Leucines, Prolines and Tyrosines: An Antibody Fv on a Spo0E-like Protein

The target is a Spo0E-like sporulation regulatory protein from Sporomusa; the sequence shown may be one domain of it.

Target sequence: MCGMNWYREEMERAEEDLNRLNELLVMLEERYKLSPDADPSILAGLSSDIIAVYKEIRWRKDMLLTPKSPQDK

Starting antibody Fv, VH then VL, each chain numbered sequentially from its first residue: VH: QVQLQESGPGLVKPSETLSLTCSISGVLGLIYEVSWIRQSPGKGLEWIGYIDRLGDSSYNPSLKSRLTISVDTSKNQFSLKITSVTAADTAVYYCASRTFVGLDALAYWGQGTPVTVSS VL: EIVLTQSPATLSVSPGGRASLSCRASQSVLSSLSWYQQKPGQAPRLVIYGASKRATDISPRFSGSRSGTDFNLTISRMQSGDFAVYFCQQSLVYPFTFGQGTKLEIK

The two are predicted to dock like this:
């Protein structure tokens, strides 16, 4: 009933968010690839954005349905 | 444009250390993580672990106590070490990267390097 | 860890035919499932990611689908280059795991 519907909606939302972040990551990577001669500050900004989105996706995957994954130093 | 290539000794004696290197060429600014995978007739494809350029890593628990994965960003090289090897570590070893497909899959693979553990 | 069970172990298909390969996950992996093709002496090649998205340069004859924890790879109009071993892989929960493979062979 209410609890089952809430759980399904949370999972669908989480998956949709991951899909959008993956699309953003790929788009930023393609932009970086197409800009080899760009201003170094622009390339640094793209690299920073790529890293931030990568970390967000990894964090969200770690937080989903299972306990936090083992992390080796 | 991304190319990965594994290298290292093909023969390792039992109890010694297996040591492999993955060299990357192409659009180097886009390779943020490398995964290591091995394949054997007995165990099929086995994920060993990954490391990224930010220092985050994850290891398969079955290998964790014997395993070191590292990166040398100045050389664009990723390394794999497995200590105290046995015949069970005989496999073809691959390095792979997910770039351009998000974090869901491995789009680029090296050719693989066979490693035999034998006296 | 998540076990991926592929079926059948071997599938015989005539050229021009249609193949359907199954991968079942022991728990939810959402859509974090990919399919790889491997030919003798070669590394695996990514064909499907995100359960249903085709990788670069993969023919639309390849199609992936998900129903809960059940995933399918369908190959229509089989060509000689499609006969290989196919593996599924989940990439949601560490350790990432592969299925044991389905060998797709000429009938």
């Amino acid at each position: 009933m209410c609890g089952m519907n809430w759980y399904r909606e949370e999972m669908e939302r989480a998956e949709e968010d991951l899909n959008r972040l993956n699309e953003l990551l790929v788009m930023l990577e393609e932009r970086y690839k197409l800009s080899p001669d760009a201003d170094p500050s622009i390339l640094a900004g793209l690299s920073s954005d790529i890293i931030a989105v990568y970390k967000e996706i990894r964090w969200r995957k770690d937080m989903l349905l299972t306990p936090k994954s083992p992390q080796d130093k | 444009q991304v190319q990965l290539q594994e290298s290292g000794p093909g023969l390792v004696k039992p109890s010694e250390t297996l040591s492999l290197t993955c060299s990357i060429s192409g659009v180097l600014g886009l390779i943020y993580e490398v995964s290591w995978i091995r394949q054997s007739p007995g165990k099929g494809l086995e994920w060993i672990g990954y490391i990224d350029r930010l220092g985050d890593s994850s290891y398969n628990p079955s290998l964790k106590s014997r395993l070191t994965i590292s990166v040398d960003t100045s050389k664009n090289q990723f390394s794999l070490k497995i200590t105290s090897v046995t015949a069970a570590d005989t496999a073809v070893y691959y390095c792979a990267s997910r770039t351009f497909v998000g974090l869901d899959a491995l789009a680029y693979w090296g050719q693989g390097t066979p490693v035999t553990v034998s006296s | 860890e998540i076990v991926l069970t592929q079926s059948p172990a071997t599938l015989s298909v005539s050229p021009g035919g249609r193949a359907s390969l199954s991968c079942r996950a022991s728990q939810s992996v959402l859509s974090s499932l990919s399919w790889y093709q491997q030919k003798p002496g070669q590394a695996p090649r990514l064909v499907i990611y995100g359960a249903s998205k085709r990788a670069t340069d993969i023919s639309p004859r390849f199609s992936g689908s998900r129903s809960g924890t059940d995933f399918n790879l369908t190959i229509s109009r089989m060509q000689s280059g499609d006969f290989a071993v196919y593996f599924c892989q989940q990439s949601l929960v560490y350790p990432f795991t592969f299925g044991q493979g389905t060998k797709l062979e000429i009938k």

Both the structures and the verdicts on binding below are computed, not measured: each verdict rests on how a structure prediction model judged the interface.

1. The first mutant carried two changes in VH, L30R in CDR-H1 and L54Y in CDR-H2. Set against the parent, its predicted binding was far inferior, so the parent was kept. In the parent, VH L30 lay against the target's E29 and Y32, while VH L54 packed on the target's I51, Y54 and K55. Neither new side chain could be placed with confidence, so no replacement contacts can be described. Putting a charged arginine where a greasy leucine had packed may have been costly, but the two changes came together and the loss cannot be divided between them.

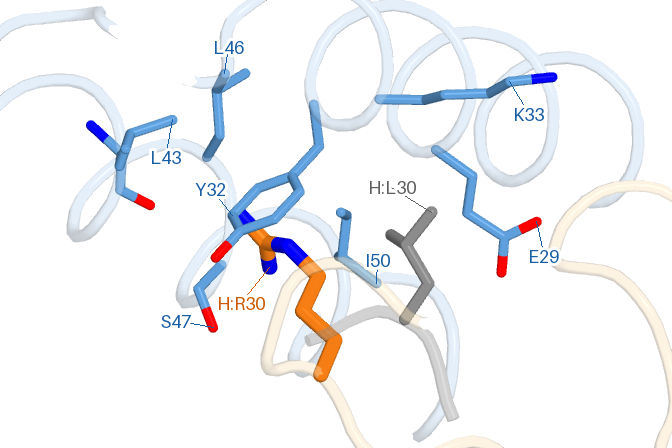
VH L30R laid onto the parent's pose, with the old side chain in gray, the new one in orange and target residues including E29, Y32 and I50 in blue. Each close-up shows one of several predicted models, with close polar atoms joined by dashes; the text counts only contacts that most of the models share.

2. The second mutant had a single change in VL, K53R in CDR-L2. The computed verdict was reduced binding, and the parent was retained. The parent's lysine did little here, only grazing the target's N19, and the arginine had no reliable position from which to read contacts. Both side chains are long and positively charged, so charge alone does not account for the result. The contacts leave it unexplained.

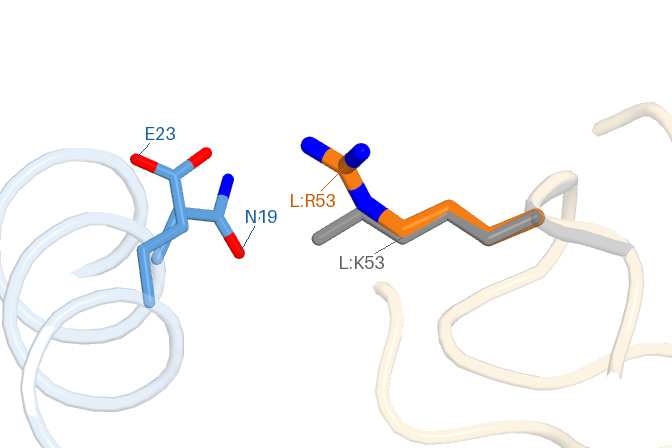
VL K53R laid onto the parent's pose, near the target's N19 and E23.

3. Next, VH L30P in CDR-H1 was combined with VL F96Y in CDR-L3. Introduced together, they were a predicted improvement for binding, and this mutant became the new parent. VH L30 had packed on the target's E29 and Y32; P30 packed on Y32, S47 and I50 instead. VL F96 had made no steady contact, and Y96 came only lightly against the target's R58 and K61. The whole pose also shifted. VH I31 gained packing on I51 and Y54, and VL L30 on E15, while VH Y32 lost I50, VH L54 lost K55 and VH F100 lost E30. The gain may reflect the new setting of CDR-H1, but this mutant does not separate the two changes.

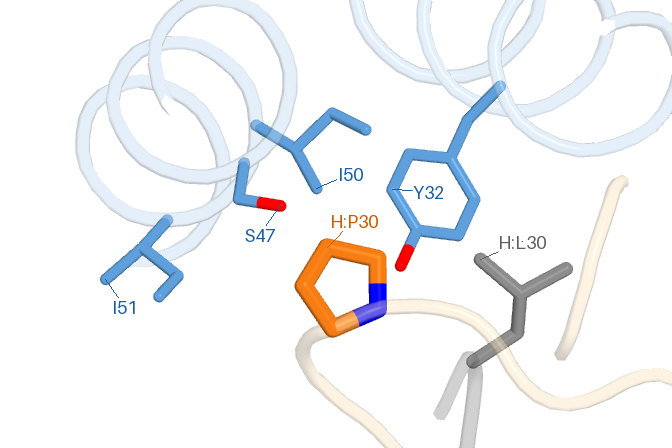
VH L30P, with the old binder laid onto the new pose, beside the target's Y32, S47, I50 and I51.

4. VL L30F, in CDR-L1, was tested alone. Measured against the parent, the mutant was predicted to outperform it, and F30 was carried forward. The leucine had packed on the target's E15 only. The phenylalanine kept that contact and added A14, L18 and L64. A larger, aromatic side chain probably covers more of this mostly greasy patch than leucine did, and since nothing else was changed, the predicted gain belongs to this position.

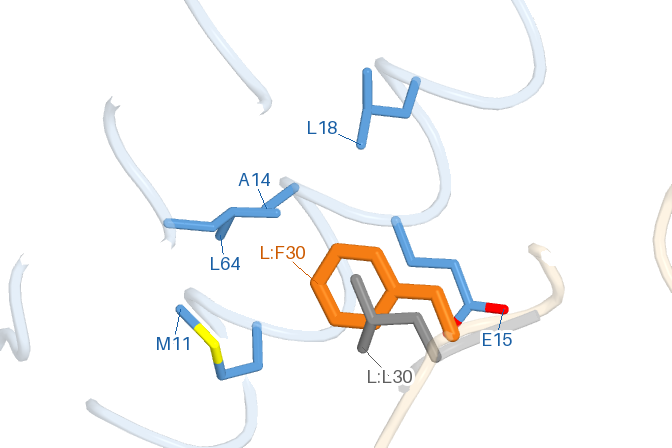
VL L30F beside the target's M11, A14, E15, L18 and L64.

5. VH P30L returned CDR-H1 to the leucine of the starting design, with all else in the parent unchanged. Compared with the parent, the mutant was predicted to bind far less well, and P30 stayed. The proline had packed on the target's Y32, S47, I50 and I51; the leucine held only Y32. Nearby, VH V27 lost K33, while VH I31 and VH R98 each lost Y54; VH L54 regained K55. Leucine is greasy too, so greasiness alone cannot explain the loss; the proline's compact shape probably suits this spot better. This isolates the value of P30 in the present parent, though it does not show that Y96 contributed nothing.

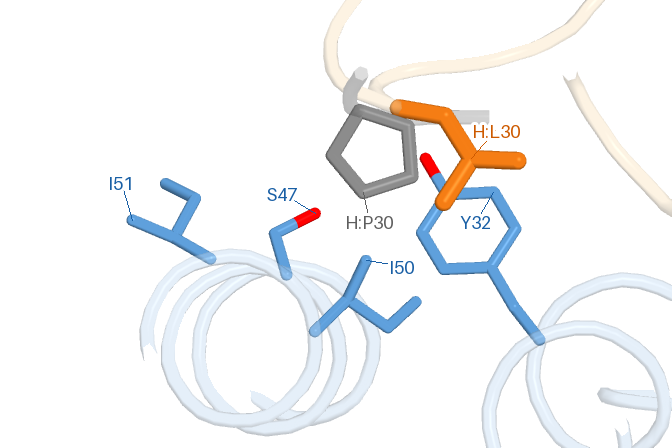
VH P30L beside the target's Y32, S47, I50 and I51.

6. VL S32Y placed a tyrosine in CDR-L1, two residues along from F30. The verdict was improved binding, again as a prediction, and the mutant became the parent. The serine had no steady contact with the target. The tyrosine packed on L18 and K61 and formed a hydrogen bond with N22. VH L103 also gained packing on N22, although it lost Y54, as did VH R98, and VH I31 lost I51. The likely reason is size combined with polarity: tyrosine is large enough to reach a surface the serine did not use, and it can hydrogen-bond once there.

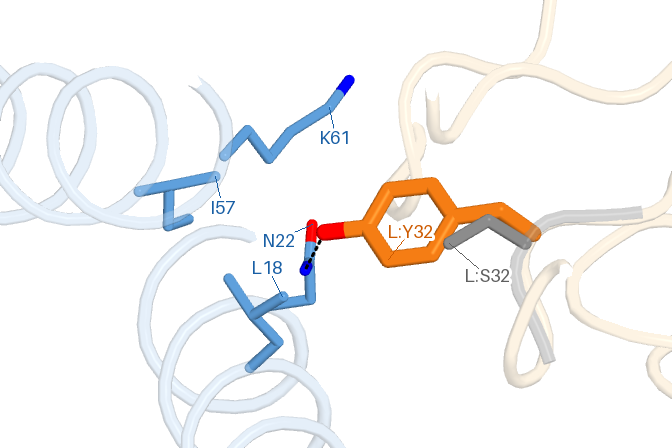
VL S32Y beside the target's L18, N22, I57 and K61.

7. Two changes were then made together, VH R98Y in CDR-H3 and VL Y32M in CDR-L1. The pair was a predicted setback for binding, and the parent was kept. VH R98 had formed a salt bridge with the target's E29, despite lying near the like-charged R58; Y98 packed on Y54 instead. VL M32 still packed on L18 and K61 but lost the hydrogen bond to N22. Elsewhere, VH D104 lost its salt bridge with K61 and VH L103 exchanged N22 for Y54 and I57, while VH I31 gained I51. The lost polar and charged pairings plausibly outweighed the new packing, but the mutant does not show which change did the harm.

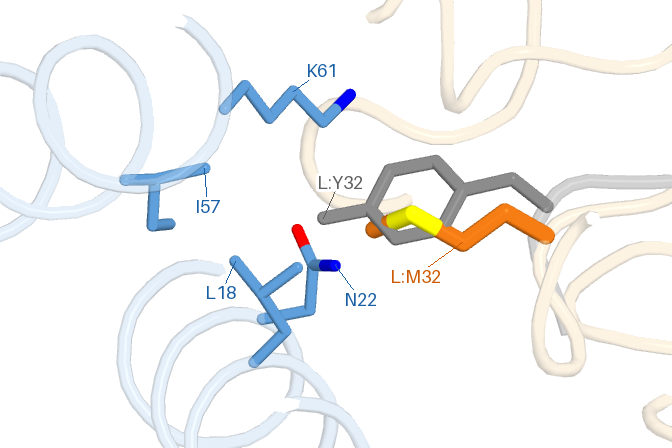
VL Y32M beside the target's L18, N22, I57 and K61.

8. VL Y94F, in CDR-L3, removed a single hydroxyl group. Relative to the parent, the mutant was predicted to match it, and the parent stayed in place. Y94 touched the target's R58, D62 and L65 only lightly, and F94 made no steady contact at all. With so little at stake in the parent's pose, the hydroxyl was probably dispensable.

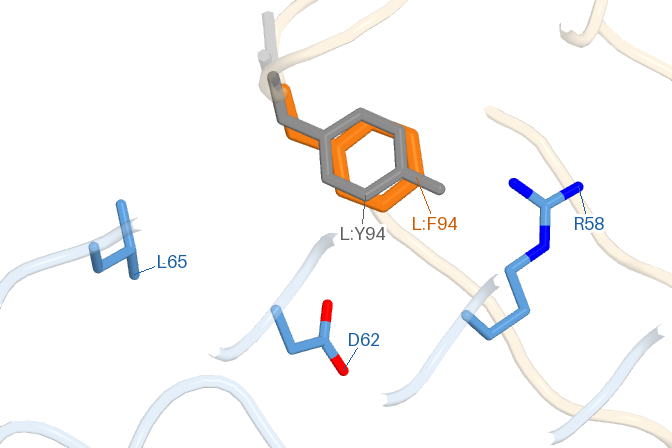
VL Y94F beside the target's R58, D62 and L65.

9. VH V27D in CDR-H1 was paired with VL V93A in CDR-L3. Set beside the parent, the mutant was indistinguishable in predicted binding, so neither change was adopted. VH V27 had packed on the target's K33; D27 packed on Y32 and hydrogen-bonded to it. VL V93 had packed on L65, a contact the smaller alanine lost. VH I31 gained I50 and I51, and VL L92 gained K61. Gains and losses may have cancelled, so the result does not prove each change neutral by itself.

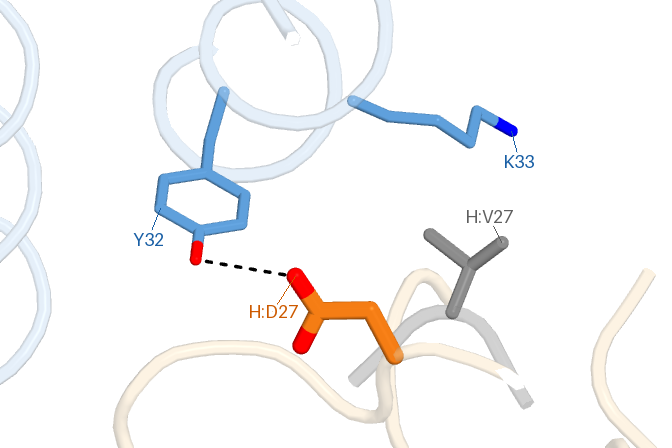
VH V27D beside the target's Y32 and K33.

10. This mutant joined two VH changes, Y50W in CDR-H2 and D104L in CDR-H3. The verdict was reduced binding, as predicted, and the parent was retained. Y50 had hydrogen-bonded to the target's Y54 and packed on R58; W50 kept only the packing. D104 had formed salt bridges with R58 and K61, whereas L104 merely packed on them. Losing a negative charge that faced two positive ones is a likely part of the cost, but the lost hydrogen bond may matter too, and the changes were not tested apart.

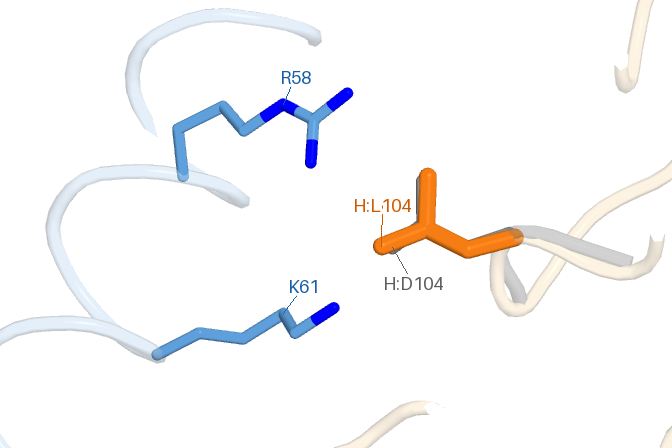
VH D104L beside the target's R58 and K61.

11. VH G29D put an acidic side chain into CDR-H1. It was a neutral change for binding, by prediction, and G29 was kept. The glycine had only brushed the target's Y32. D29 packed on the target's E29, a residue of the same charge, and VH L28 gained packing on K33. The extra contacts may have offset the unfavorable pairing of two negative charges.

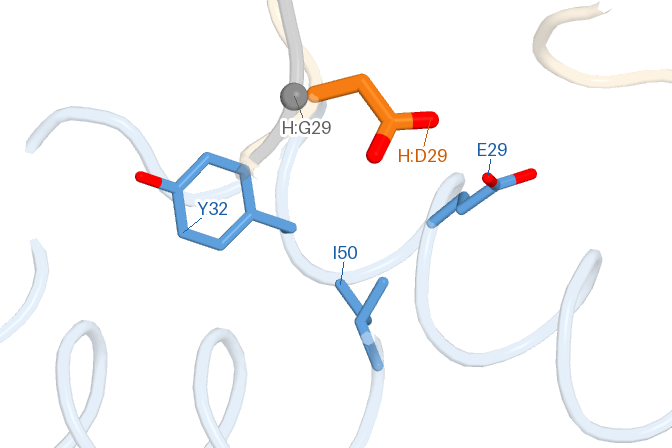
VH G29D beside the target's E29, Y32 and I50.

12. VH I31V trimmed a greasy side chain in CDR-H1. Against the parent, the mutant was predicted to perform about equally, and I31 stayed. The isoleucine packed on the target's Y54; the valine packed on Y54 and I51, and VH L54 gained Y54. The two side chains are similar in size and greasiness, which probably explains the small effect.

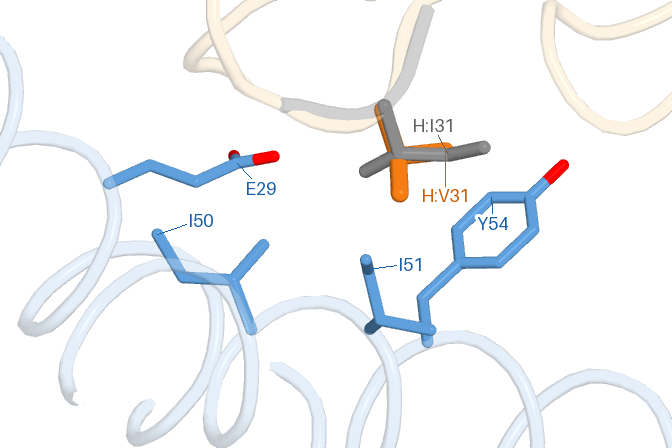
VH I31V beside the target's E29, I50, I51 and Y54.

13. The same VH I31V was next combined with VL S91G in CDR-L3. Set against the parent, this mutant too was indistinguishable in predicted binding, and the parent was unchanged. V31 again packed on I51 and Y54, with VH L54 gaining Y54. At VL 91, serine and glycine alike hydrogen-bonded to the target's K61 through the backbone. Because that bond does not use the side chain, losing the serine's hydroxyl probably cost little.

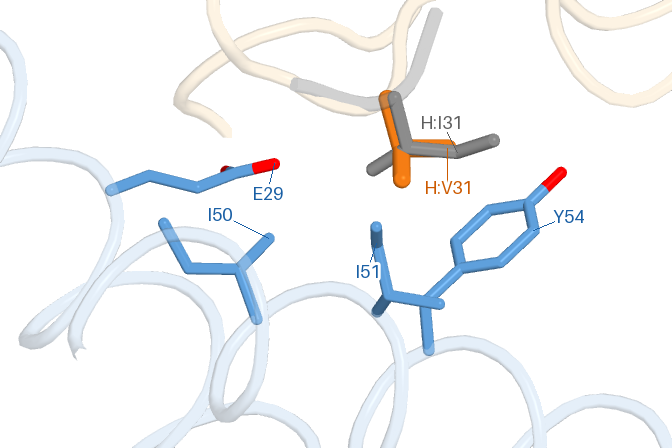
VH I31V, from the mutant that also carried VL S91G, beside the target's E29, I50, I51 and Y54.

14. VL F30K replaced the aromatic ring in CDR-L1 with a charged chain. The verdict was strongly reduced binding, again a prediction, and F30 was kept. The phenylalanine had packed on the target's A14, E15, L18 and L64; the lysine kept only E15. VL L92 also lost L64, and VL V93 lost L65. A charged side chain is probably a poor substitute on a largely greasy patch, even with the acidic E15 beside it.

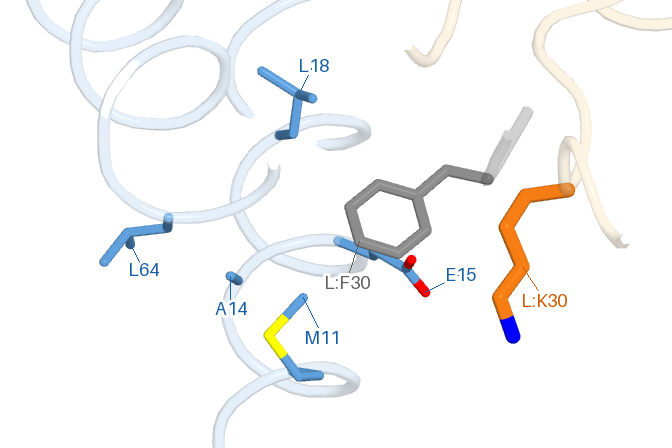
VL F30K beside the target's M11, A14, E15, L18 and L64.

15. VL S91T revisited CDR-L3 with a slightly larger side chain. It was a neutral change for binding, as computed, and S91 remained. The backbone hydrogen bond to the target's K61 persisted, and VL L92 gained packing on K61. As with glycine, the side chain at this position seems to matter little.

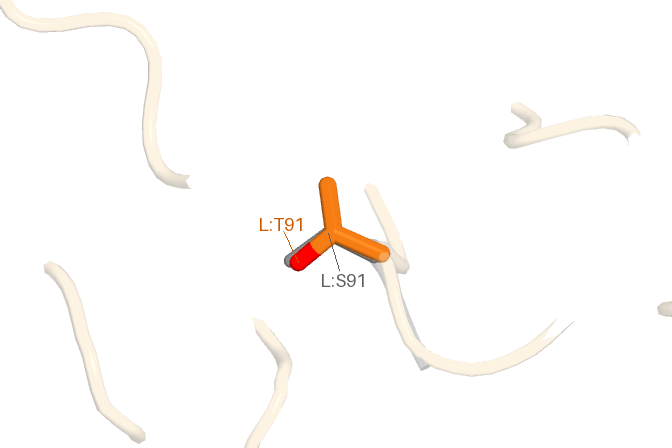
VL S91T, where no target residue lies close enough to be drawn.

The best design overall was therefore the parent established by VL S32Y. It differs from the start by VH L30P and by VL L30F, S32Y and F96Y, and is predicted to bind far better.

Best design, VH then VL: VH: QVQLQESGPGLVKPSETLSLTCSISGVLGPIYEVSWIRQSPGKGLEWIGYIDRLGDSSYNPSLKSRLTISVDTSKNQFSLKITSVTAADTAVYYCASRTFVGLDALAYWGQGTPVTVSS VL: EIVLTQSPATLSVSPGGRASLSCRASQSVFSYLSWYQQKPGQAPRLVIYGASKRATDISPRFSGSRSGTDFNLTISRMQSGDFAVYFCQQSLVYPYTFGQGTKLEIK

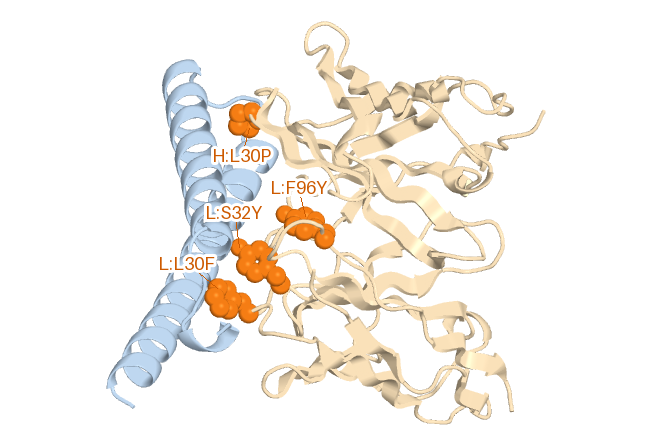
The whole complex, with the target in pale blue, the binder in pale orange and the side chains that differ from the start as orange spheres.

What does this target want from a binder? The predictions favor a large aromatic side chain at VL 30, over A14, L18 and L64 of the target: phenylalanine improved on leucine, and lysine was far worse. At VL 32 they favor tyrosine over serine, for its packing on L18 and K61 and its hydrogen bond to N22; methionine kept the packing but was tried only alongside another change. At VH 30, proline against Y32, S47 and I50 was strongly preferred to leucine, and arginine fared badly in a mutant with a second change.

Charge should be matched. VH R98 faces the target's E29, and VH D104 faces R58 and K61. Mutants that lost either pairing were predicted to be worse, though each carried another change, so these two lessons are provisional. The same doubt covers VH Y50, which hydrogen-bonds to Y54. VL K53 is best left alone, since even arginine was predicted to be worse there in the starting design.

Other positions are more forgiving. VL 91 works through its backbone and accepted serine, glycine or threonine; VH 31 accepted isoleucine or valine; VL Y94 could lose its hydroxyl, and VH G29 could become aspartate. The main things to avoid are charge on the greasy patch under VL 30, leucine at VH 30, and giving up charged pairings for packing alone.